# Reading a Nanobody Interface, One Substitution at a Time

A tryptophan on a β-strand, with a phenylalanine on a helix nearby, gives this target site its character. Around that aromatic pair lie a helix-end glutamate, a glycine-rich loop and the first residues of the chain. The target is a bacterial DUF3892 domain-containing protein, and the binder is a nanobody.

Target sequence: MAVRIICINKSEGYHENPHEAVSYYGWENEMTKERGRTDRVTMVKFMKEGGSAYVTDRFEKKVYCQVKKSSRGTEFLQTTSDGRLTNNLLELLECR

Starting nanobody: QVQLVESGGGLVQAGGSLRLSCAASGSLGLIVRMGWYRQAPGKQRELVATINSRGTIDYADSVKGRFTISRDNAKNTVYLQMNSLKPEDTAVYYCRHTILQRDSLAAYWGQGTQVTVSS

In silico complex, binder last:
Amino acid sequence: MAVRIICINKSEGYHENPHEAVSYYGWENEMTKERGRTDRVTMVKFMKEGGSAYVTDRFEKKVYCQVKKSSRGTEFLQTTSDGRLTNNLLELLECR
Amino acid sequence: QVQLVESGGGLVQAGGSLRLSCAASGSLGLIVRMGWYRQAPGKQRELVATINSRGTIDYADSVKGRFTISRDNAKNTVYLQMNSLKPEDTAVYYCRHTILQRDSLAAYWGQGTQVTVSS
């Protein structure tokens, strides 16, 4: 049971790590298709509780997220593909 | 509202078996973690078993090999099969779920079901 991340919201201001700019993750429950929008701190907690989140790439492949931590200690979600970190979340549109 | 309702508790002799059920109902979001906890009189509530949405299962050492957690996602129900019961297993057993709602992540508890294991 997972959520598909479909959009993000970014905060303004200076961010050394671009993933720190994400304030909200917009998501869709893959089973029920219900949608929600959850702040970064809560989404990190969801992942730590054993939640699963992914984005769909342009080939309709699921690219899963993991929790990462910046040098300043901020936790965020970041995608991985083939064992490498990727920035698929940062390419998403702003949530409306 | 989310409601968790436990059932299957009762009185059983040592060496016996019980199967607990926890049915979730109401405004369910995404259930991230399902679990069983227990509390004996005068003791702290302790983890018994959990299963998360990734299928990862964790057991307390005291119940490993005797208890089995399982789930039926279609029924929004989690089970605890308890075999080889001991008097030390006597407690109120509580169901706890962690659920992601539209904008929040919260834990919900059932009211508990009594399990009594006589010697």

Residues are numbered sequentially along each chain, not by an antibody scheme. The tryptophan is target W27, the phenylalanine F46, the glutamate E49, and the loop contains G50 and G51.

Nothing here is measured: a structure prediction model supplies both the poses and the interface score behind every outcome, and no assay is involved.

In the starting pose, CDR1 and CDR3 of the binder cover the aromatic pair, while CDR2 reaches the glycine loop. Each candidate below changes the running best. Before reading on from each substitution, try to guess its effect.

## 1. R54E

The first candidate makes one substitution in CDR2, R54E. By the model, it is far less likely to bind, so the starting design remains the running best. R54 rests on target G50, and its side chain hydrogen-bonds to the backbone of G50 and G51. E54 has only marginal contact with M1, G50 and S52. The likely cost is the loss of those hydrogen bonds to the glycine loop.

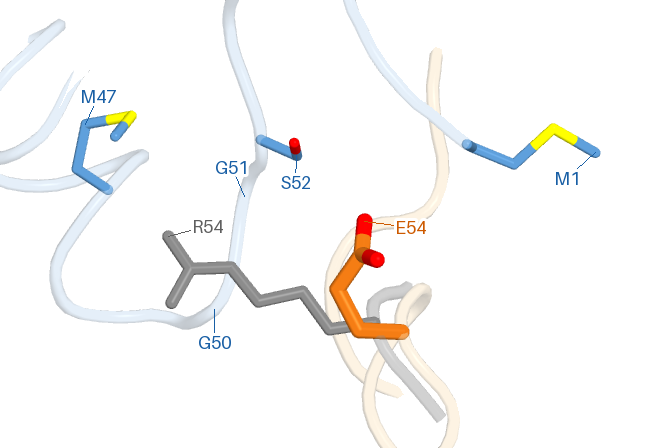
Close-up of R54E, with the old side chain in gray, the new one in orange and target residues M1, M47, G50, G51 and S52 in blue. These views use one predicted model apiece and draw its polar contacts as dashes; only those that persist from model to model count as bonds in the text.

## 2. G29L with V32T

Two CDR1 substitutions come together here: G29L and V32T. The pair is less likely to bind, by the model, and is not carried forward. L29 finds no steady partner on the target. T32 still touches F46 and E49 and adds M1, but loses V32's contact with G50. Nearby, binder R33 loses a hydrogen bond to the backbone of E49, though its salt bridge stays. Threonine is more polar than valine, which may suit the surface beside F46 less well, but the two effects cannot be separated.

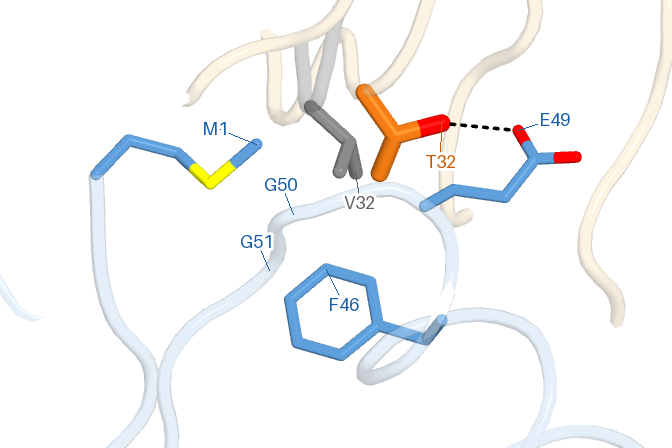
Close-up of V32T, with target residues M1, F46, E49, G50 and G51.

## 3. L30G with S104R

This candidate pairs L30G in CDR1 with S104R in CDR3. The model rates it less likely to bind, and the running best stands. L30 lies against target A2 and F46, whereas G30 has no side chain to cover them and leaves only slight contact. R104, like S104 before it, merely grazes T42. The R33 salt bridge with E49 also disappears. Lost hydrophobic cover at position 30 is a plausible cause, but S104R may contribute.

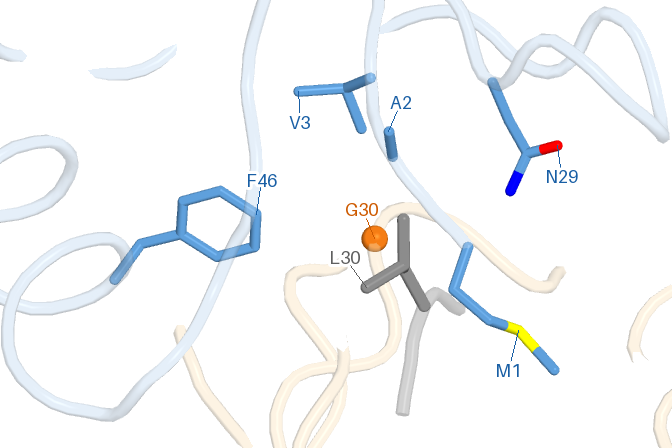
Close-up of L30G, with target residues M1, A2, V3, N29 and F46.

## 4. R33H with N52L

Now R33H in CDR1 joins N52L in CDR2. Binding becomes far less likely, by the model, and the candidate is dropped. In the running best, R33 forms a salt bridge with target E49 and hydrogen-bonds to its backbone, while N52 rests on G50. With both residues changed, the model settles on no reliable placement, so there are no new contacts to interpret. Histidine carries a positive charge less dependably than arginine, which may matter opposite E49, but N52L could equally be at fault.

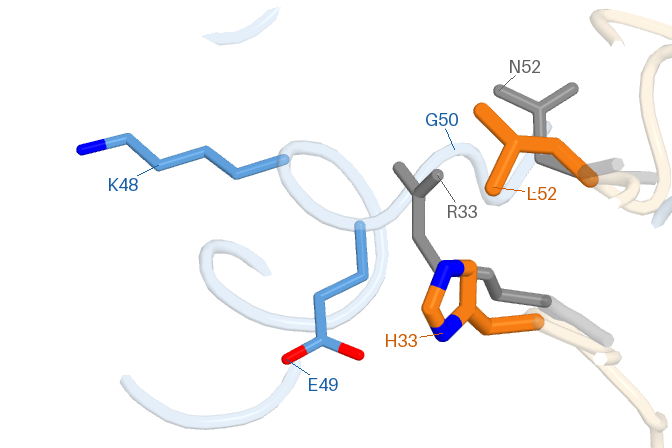
Close-up of R33H and N52L, with target residues K48, E49 and G50.

## 5. R54K with S104Y

Position 54 returns with a milder change, R54K, alongside S104Y in CDR3. By the model, this candidate is less likely to bind, and the running best is kept. K54 retains the positive charge and lies against target G50 and S52, but the hydrogen bonds to the loop backbone are gone. Y104 gains nothing substantial near T42. The result suggests that charge alone does not replace arginine's hydrogen bonding, although S104Y clouds the comparison.

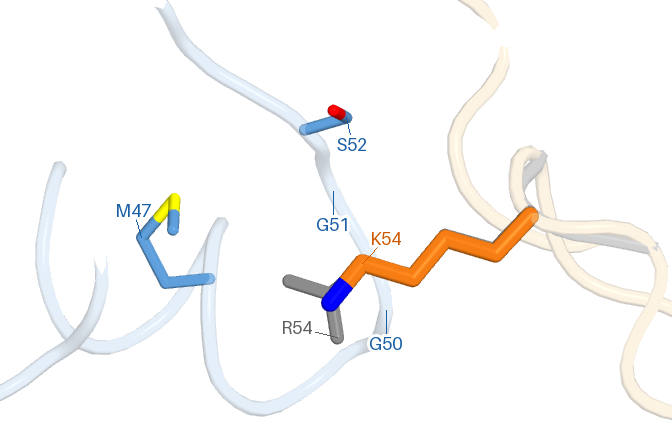
Close-up of R54K, with target residues M47, G50, G51 and S52.

## 6. N52D

A single CDR2 substitution, N52D, leaves binding about as likely as before, by the model. It is not adopted. N52 rests on target G50, and D52 does the same. The two side chains are similar in size, which probably explains why the contact survives. The added negative charge has no clear predicted effect here.

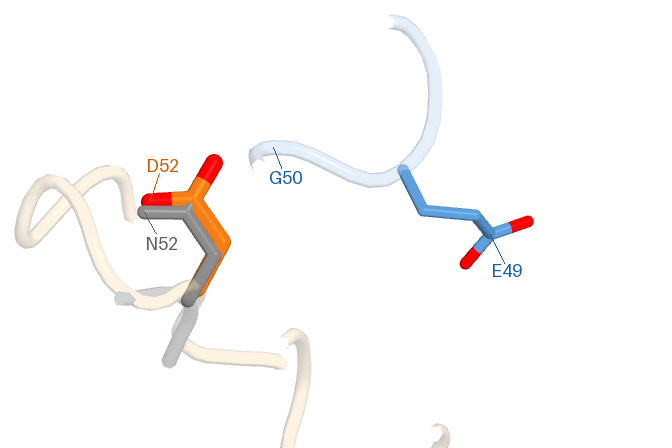
Close-up of N52D, with target residues E49 and G50.

## 7. R33F with R102Y

R33F in CDR1 is combined with R102Y in CDR3. The model finds this candidate far less likely to bind, so it goes no further. F33 keeps only a light touch on target E49, and the salt bridge is lost. Y102 looks busier than R102: it rests on G36, keeps its backbone pairing with R37 and adds a backbone hydrogen bond to T38. Those gains do not rescue the design. An uncharged ring cannot answer the charge of E49, a likely part of the problem, though R102Y is not cleared.

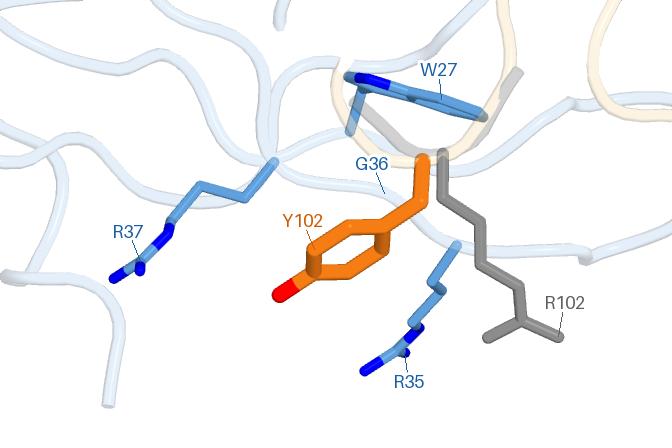
Close-up of R102Y, with target residues W27, R35, G36 and R37.

## 8. R33K

Here R33K is tried alone. Binding is neither more nor less likely to any clear degree, by the model, and the running best is unchanged. K33 lies against target E49 and keeps the salt bridge, but loses arginine's hydrogen bond to the E49 backbone. The even result suggests that a positive charge is the main requirement at this position.

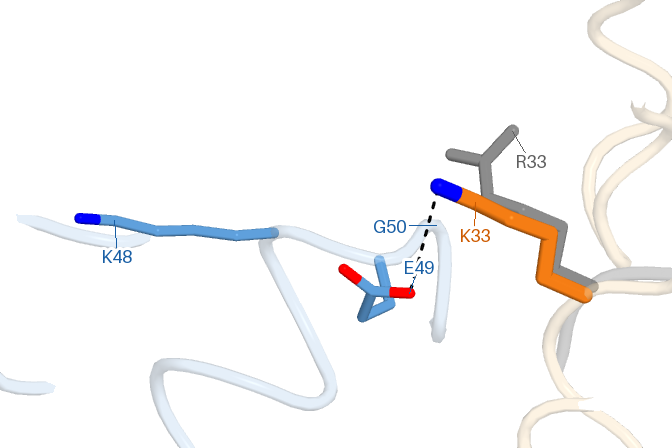
Close-up of R33K, with target residues K48, E49 and G50.

## 9. S53E with T98F

Two larger side chains arrive at once, S53E in CDR2 and T98F in CDR3. Together they make binding far less likely, by the model, and neither is kept. S53 hydrogen-bonds to the backbone of target G50; E53 instead reaches the backbone of M1 and rests on that residue. F98 stays on E49 and adds K45. On paper the contacts hold up, so they do not explain the large drop, nor show which substitution causes it.

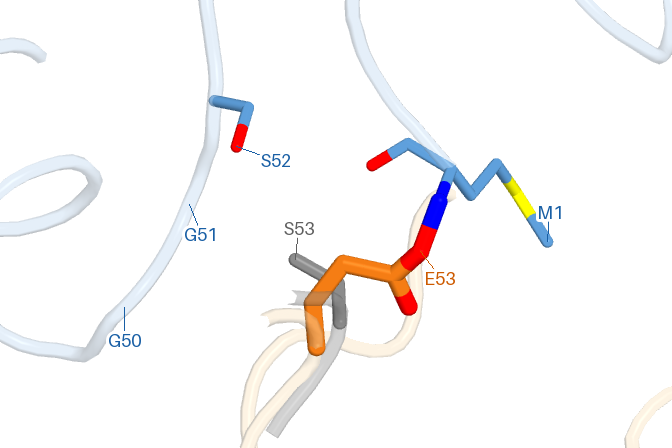
Close-up of S53E, with target residues M1, G50, G51 and S52.

## 10. R102P

The next candidate changes one CDR3 residue, R102P. It is more likely to bind, by the model, and becomes the running best. P102 keeps the backbone pairing with target R37 and also lies against E34. Elsewhere in CDR3, L105 gains contact with T42. One plausible reason is that proline removes a positive charge from beside the target's own R37.

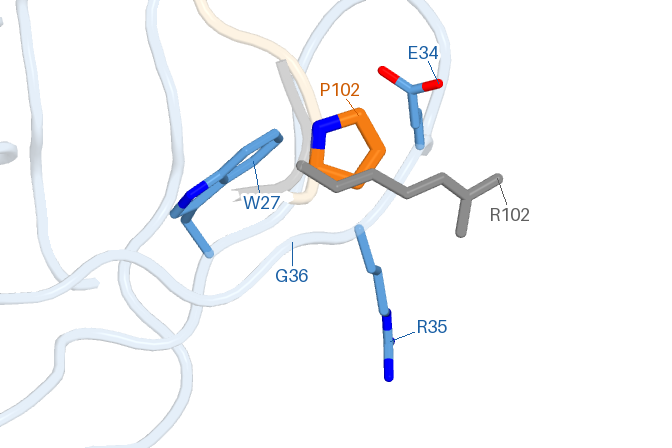
Close-up of R102P, with target residues W27, E34, R35 and G36.

## 11. V32N

V32N places an amide in the middle of CDR1. Binding is far less likely, by the model, and P102 is carried forward without it. N32 forms side-chain hydrogen bonds to the backbone of target F46 and G51 and still rests on F46. However, V32's contacts with E49 and G50 go, as does the R33 salt bridge with E49. The new hydrogen bonds evidently do not compensate, perhaps because a polar amide suits this partly hydrophobic contact poorly.

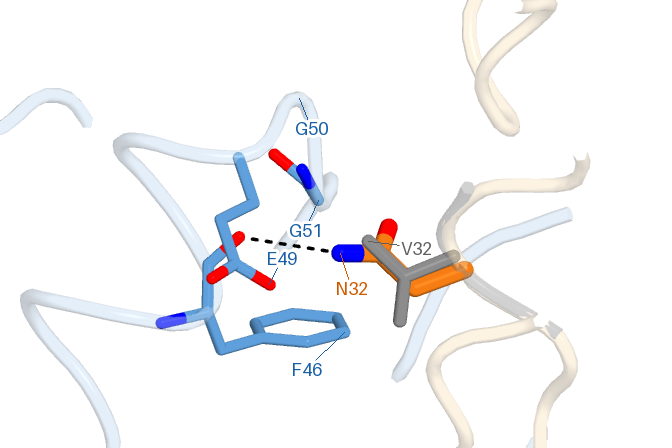
Close-up of V32N, with target residues F46, E49, G50 and G51.

## 12. L30F with R33K

In CDR1, L30F is paired with R33K. The model makes this candidate more likely to bind, and both changes enter the running best. L30 rests on target M1 and A2; F30 keeps these and extends to V3, N29 and F46. K33 holds the salt bridge with E49. P102 loses E34 and L105 loses T42, but the design still comes out ahead. Since R33K alone made no clear difference earlier, the larger aromatic side chain probably supplies much of the gain, though that test used an earlier background.

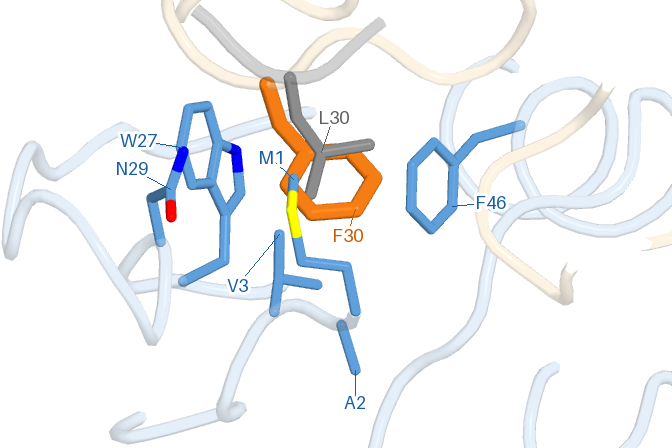
Close-up of L30F, with target residues M1, A2, V3, W27, N29 and F46.

## 13. L100E

L100E puts an acid into CDR3 where it meets the aromatic pair. This candidate is far less likely to bind, by the model, and is rejected. L100 lies against target W27 and F46. With E100 the predicted placement is too uncertain for its contacts to be read. A charged side chain is a poor match for two aromatic neighbors, which is the likely reason.

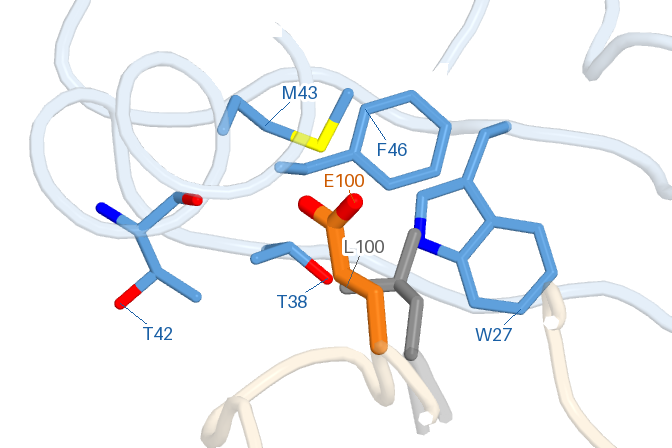
Close-up of L100E, laid onto the earlier design's pose, with target residues W27, T38, T42, M43 and F46.

## 14. L100T

The same position now receives a smaller, uncharged residue: L100T. Again, binding is far less likely by the model, and L100 stays. No dependable pose emerges, so the contacts of T100 cannot be compared with leucine's hold on target W27 and F46. Threonine is both smaller and more polar, and probably cannot provide the same hydrophobic cover.

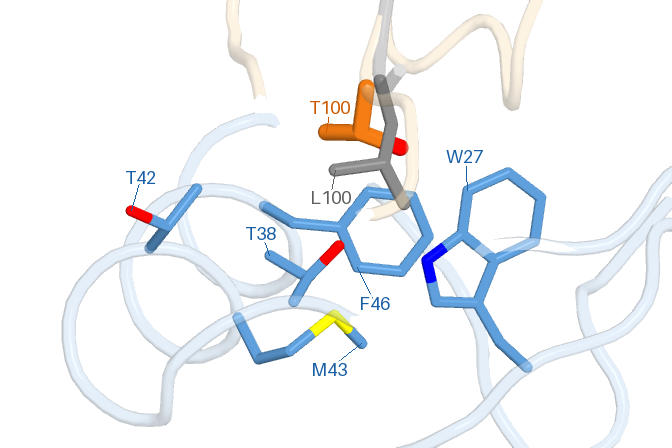
Close-up of L100T, laid onto the earlier design's pose, with target residues W27, T38, T42, M43 and F46.

## 15. P102N

P102N revisits the other end of this CDR3 stretch. The model sees binding as about equally likely, and P102 is retained. In the running best, P102 rests on target G36 and makes a backbone hydrogen bond to T38. N102 keeps the T38 bond and adds a side-chain hydrogen bond to the backbone of R37. L100 gains M43, while N52 loses G50. These exchanges may roughly balance.

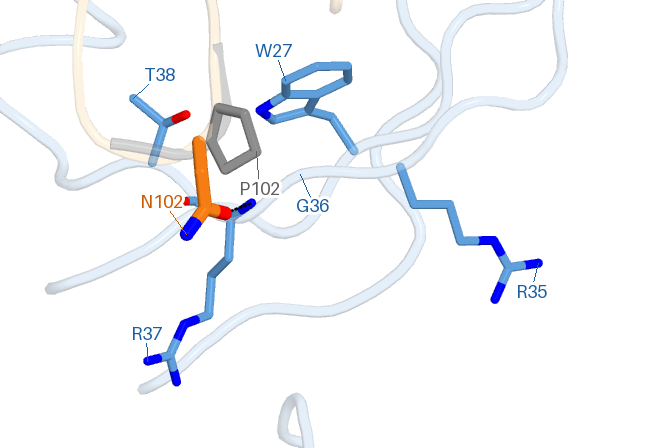
Close-up of P102N, with target residues W27, R35, G36, R37 and T38.

## 16. P102E

P102E tests an acid at the same place. It too is about as likely to bind, by the model, and does not replace the running best. E102 makes only marginal contact with target W27, R37 and T38, without proline's contact with G36 or its backbone hydrogen bond to T38. L100 again gains M43. The contacts do not settle why the outcome holds steady.

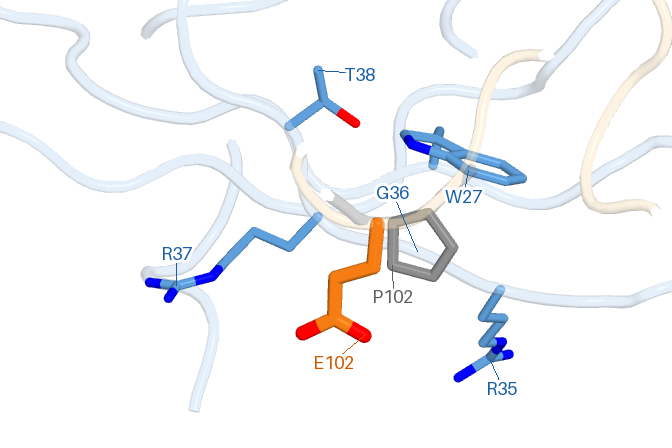
Close-up of P102E, with target residues W27, R35, G36, R37 and T38.

## 17. G29Y with S53A

G29Y in CDR1 comes with S53A in CDR2. This candidate is more likely to bind, by the model, and both substitutions join the running best. Y29 keeps the backbone hydrogen bond to target N29 and adds a side chain against W27, where aromatic contact is a plausible benefit. A53 gives up hydrogen bonds to M1 and G50. Meanwhile, R54 gains a side-chain hydrogen bond to the M47 backbone, backbone pairing with G50 and contact with G51. How much each substitution contributes is unknown.

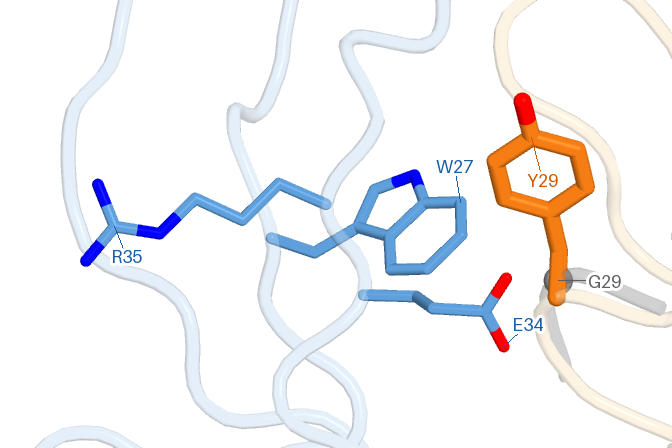
Close-up of G29Y, with target residues W27, E34 and R35.

## 18. Y29Q with Q101N

Y29Q is joined by Q101N in CDR3. The candidate is less likely to bind, by the model, and the running best keeps Y29 and Q101. Q29 still lies against target W27 and retains the backbone hydrogen bond to N29, but has no aromatic ring. N101 loses a slight contact with W27, and R54 loses G51. The missing ring may account for the decline, though Q101N could share the blame.

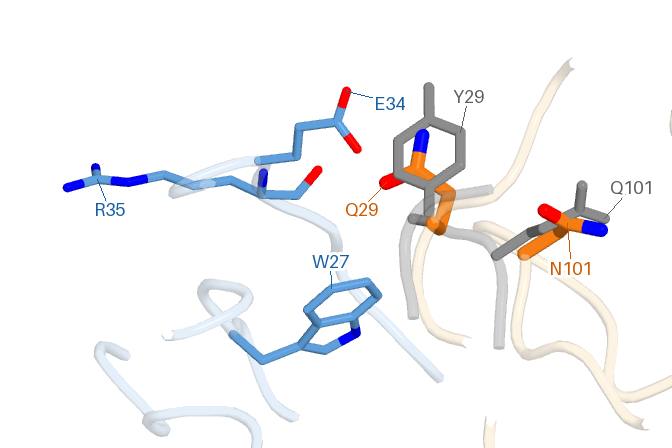
Close-up of Y29Q and Q101N, with target residues W27, E34 and R35.

## The overall best

The overall best carries G29Y, L30F, R33K, S53A and R102P. By the model, it is far more likely to bind than the starting design, with a confidently predicted interface.

Final nanobody: QVQLVESGGGLVQAGGSLRLSCAASGSLYFIVKMGWYRQAPGKQRELVATINARGTIDYADSVKGRFTISRDNAKNTVYLQMNSLKPEDTAVYYCRHTILQPDSLAAYWGQGTQVTVSS

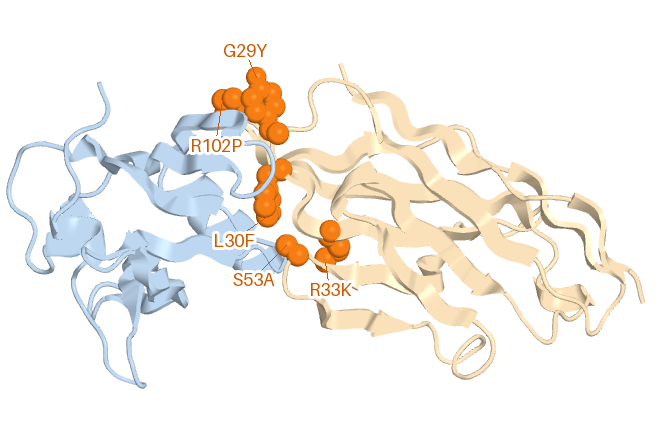
The whole final complex, with the target in pale blue, the binder in pale orange and the side chains that differ from the start as orange spheres.

## What this target wants from a binder

The predictions favor a hydrophobic center over target W27 and F46. Binder L100 is its clearest anchor: glutamate and threonine each fail there when tried alone. V32 should also stay hydrophobic; asparagine alone is strongly disfavored, and threonine appears in a weaker pair. Position 30 favors a large hydrophobic side chain, with phenylalanine the best seen and glycine part of a losing pair. Tyrosine at 29 looks useful against W27, but it was only tested with other changes.

Around that center, polar contacts matter. Position 33 needs a positive charge facing target E49, and lysine or arginine will serve. Position 54 favors arginine, which hydrogen-bonds to the backbone around the glycine loop; glutamate is clearly disfavored, and lysine falls short in a paired test.

Other positions are more forgiving. At 52, asparagine and aspartate perform alike. At 102, proline improves on arginine, while asparagine and glutamate match proline. At 53, alanine is tolerated within a winning pair, while glutamate appears in a badly losing one.

Above all, avoid putting polar or charged groups at 100, or giving up the positive charge at 33. New contacts alone are no guarantee either: several losing candidates gain them.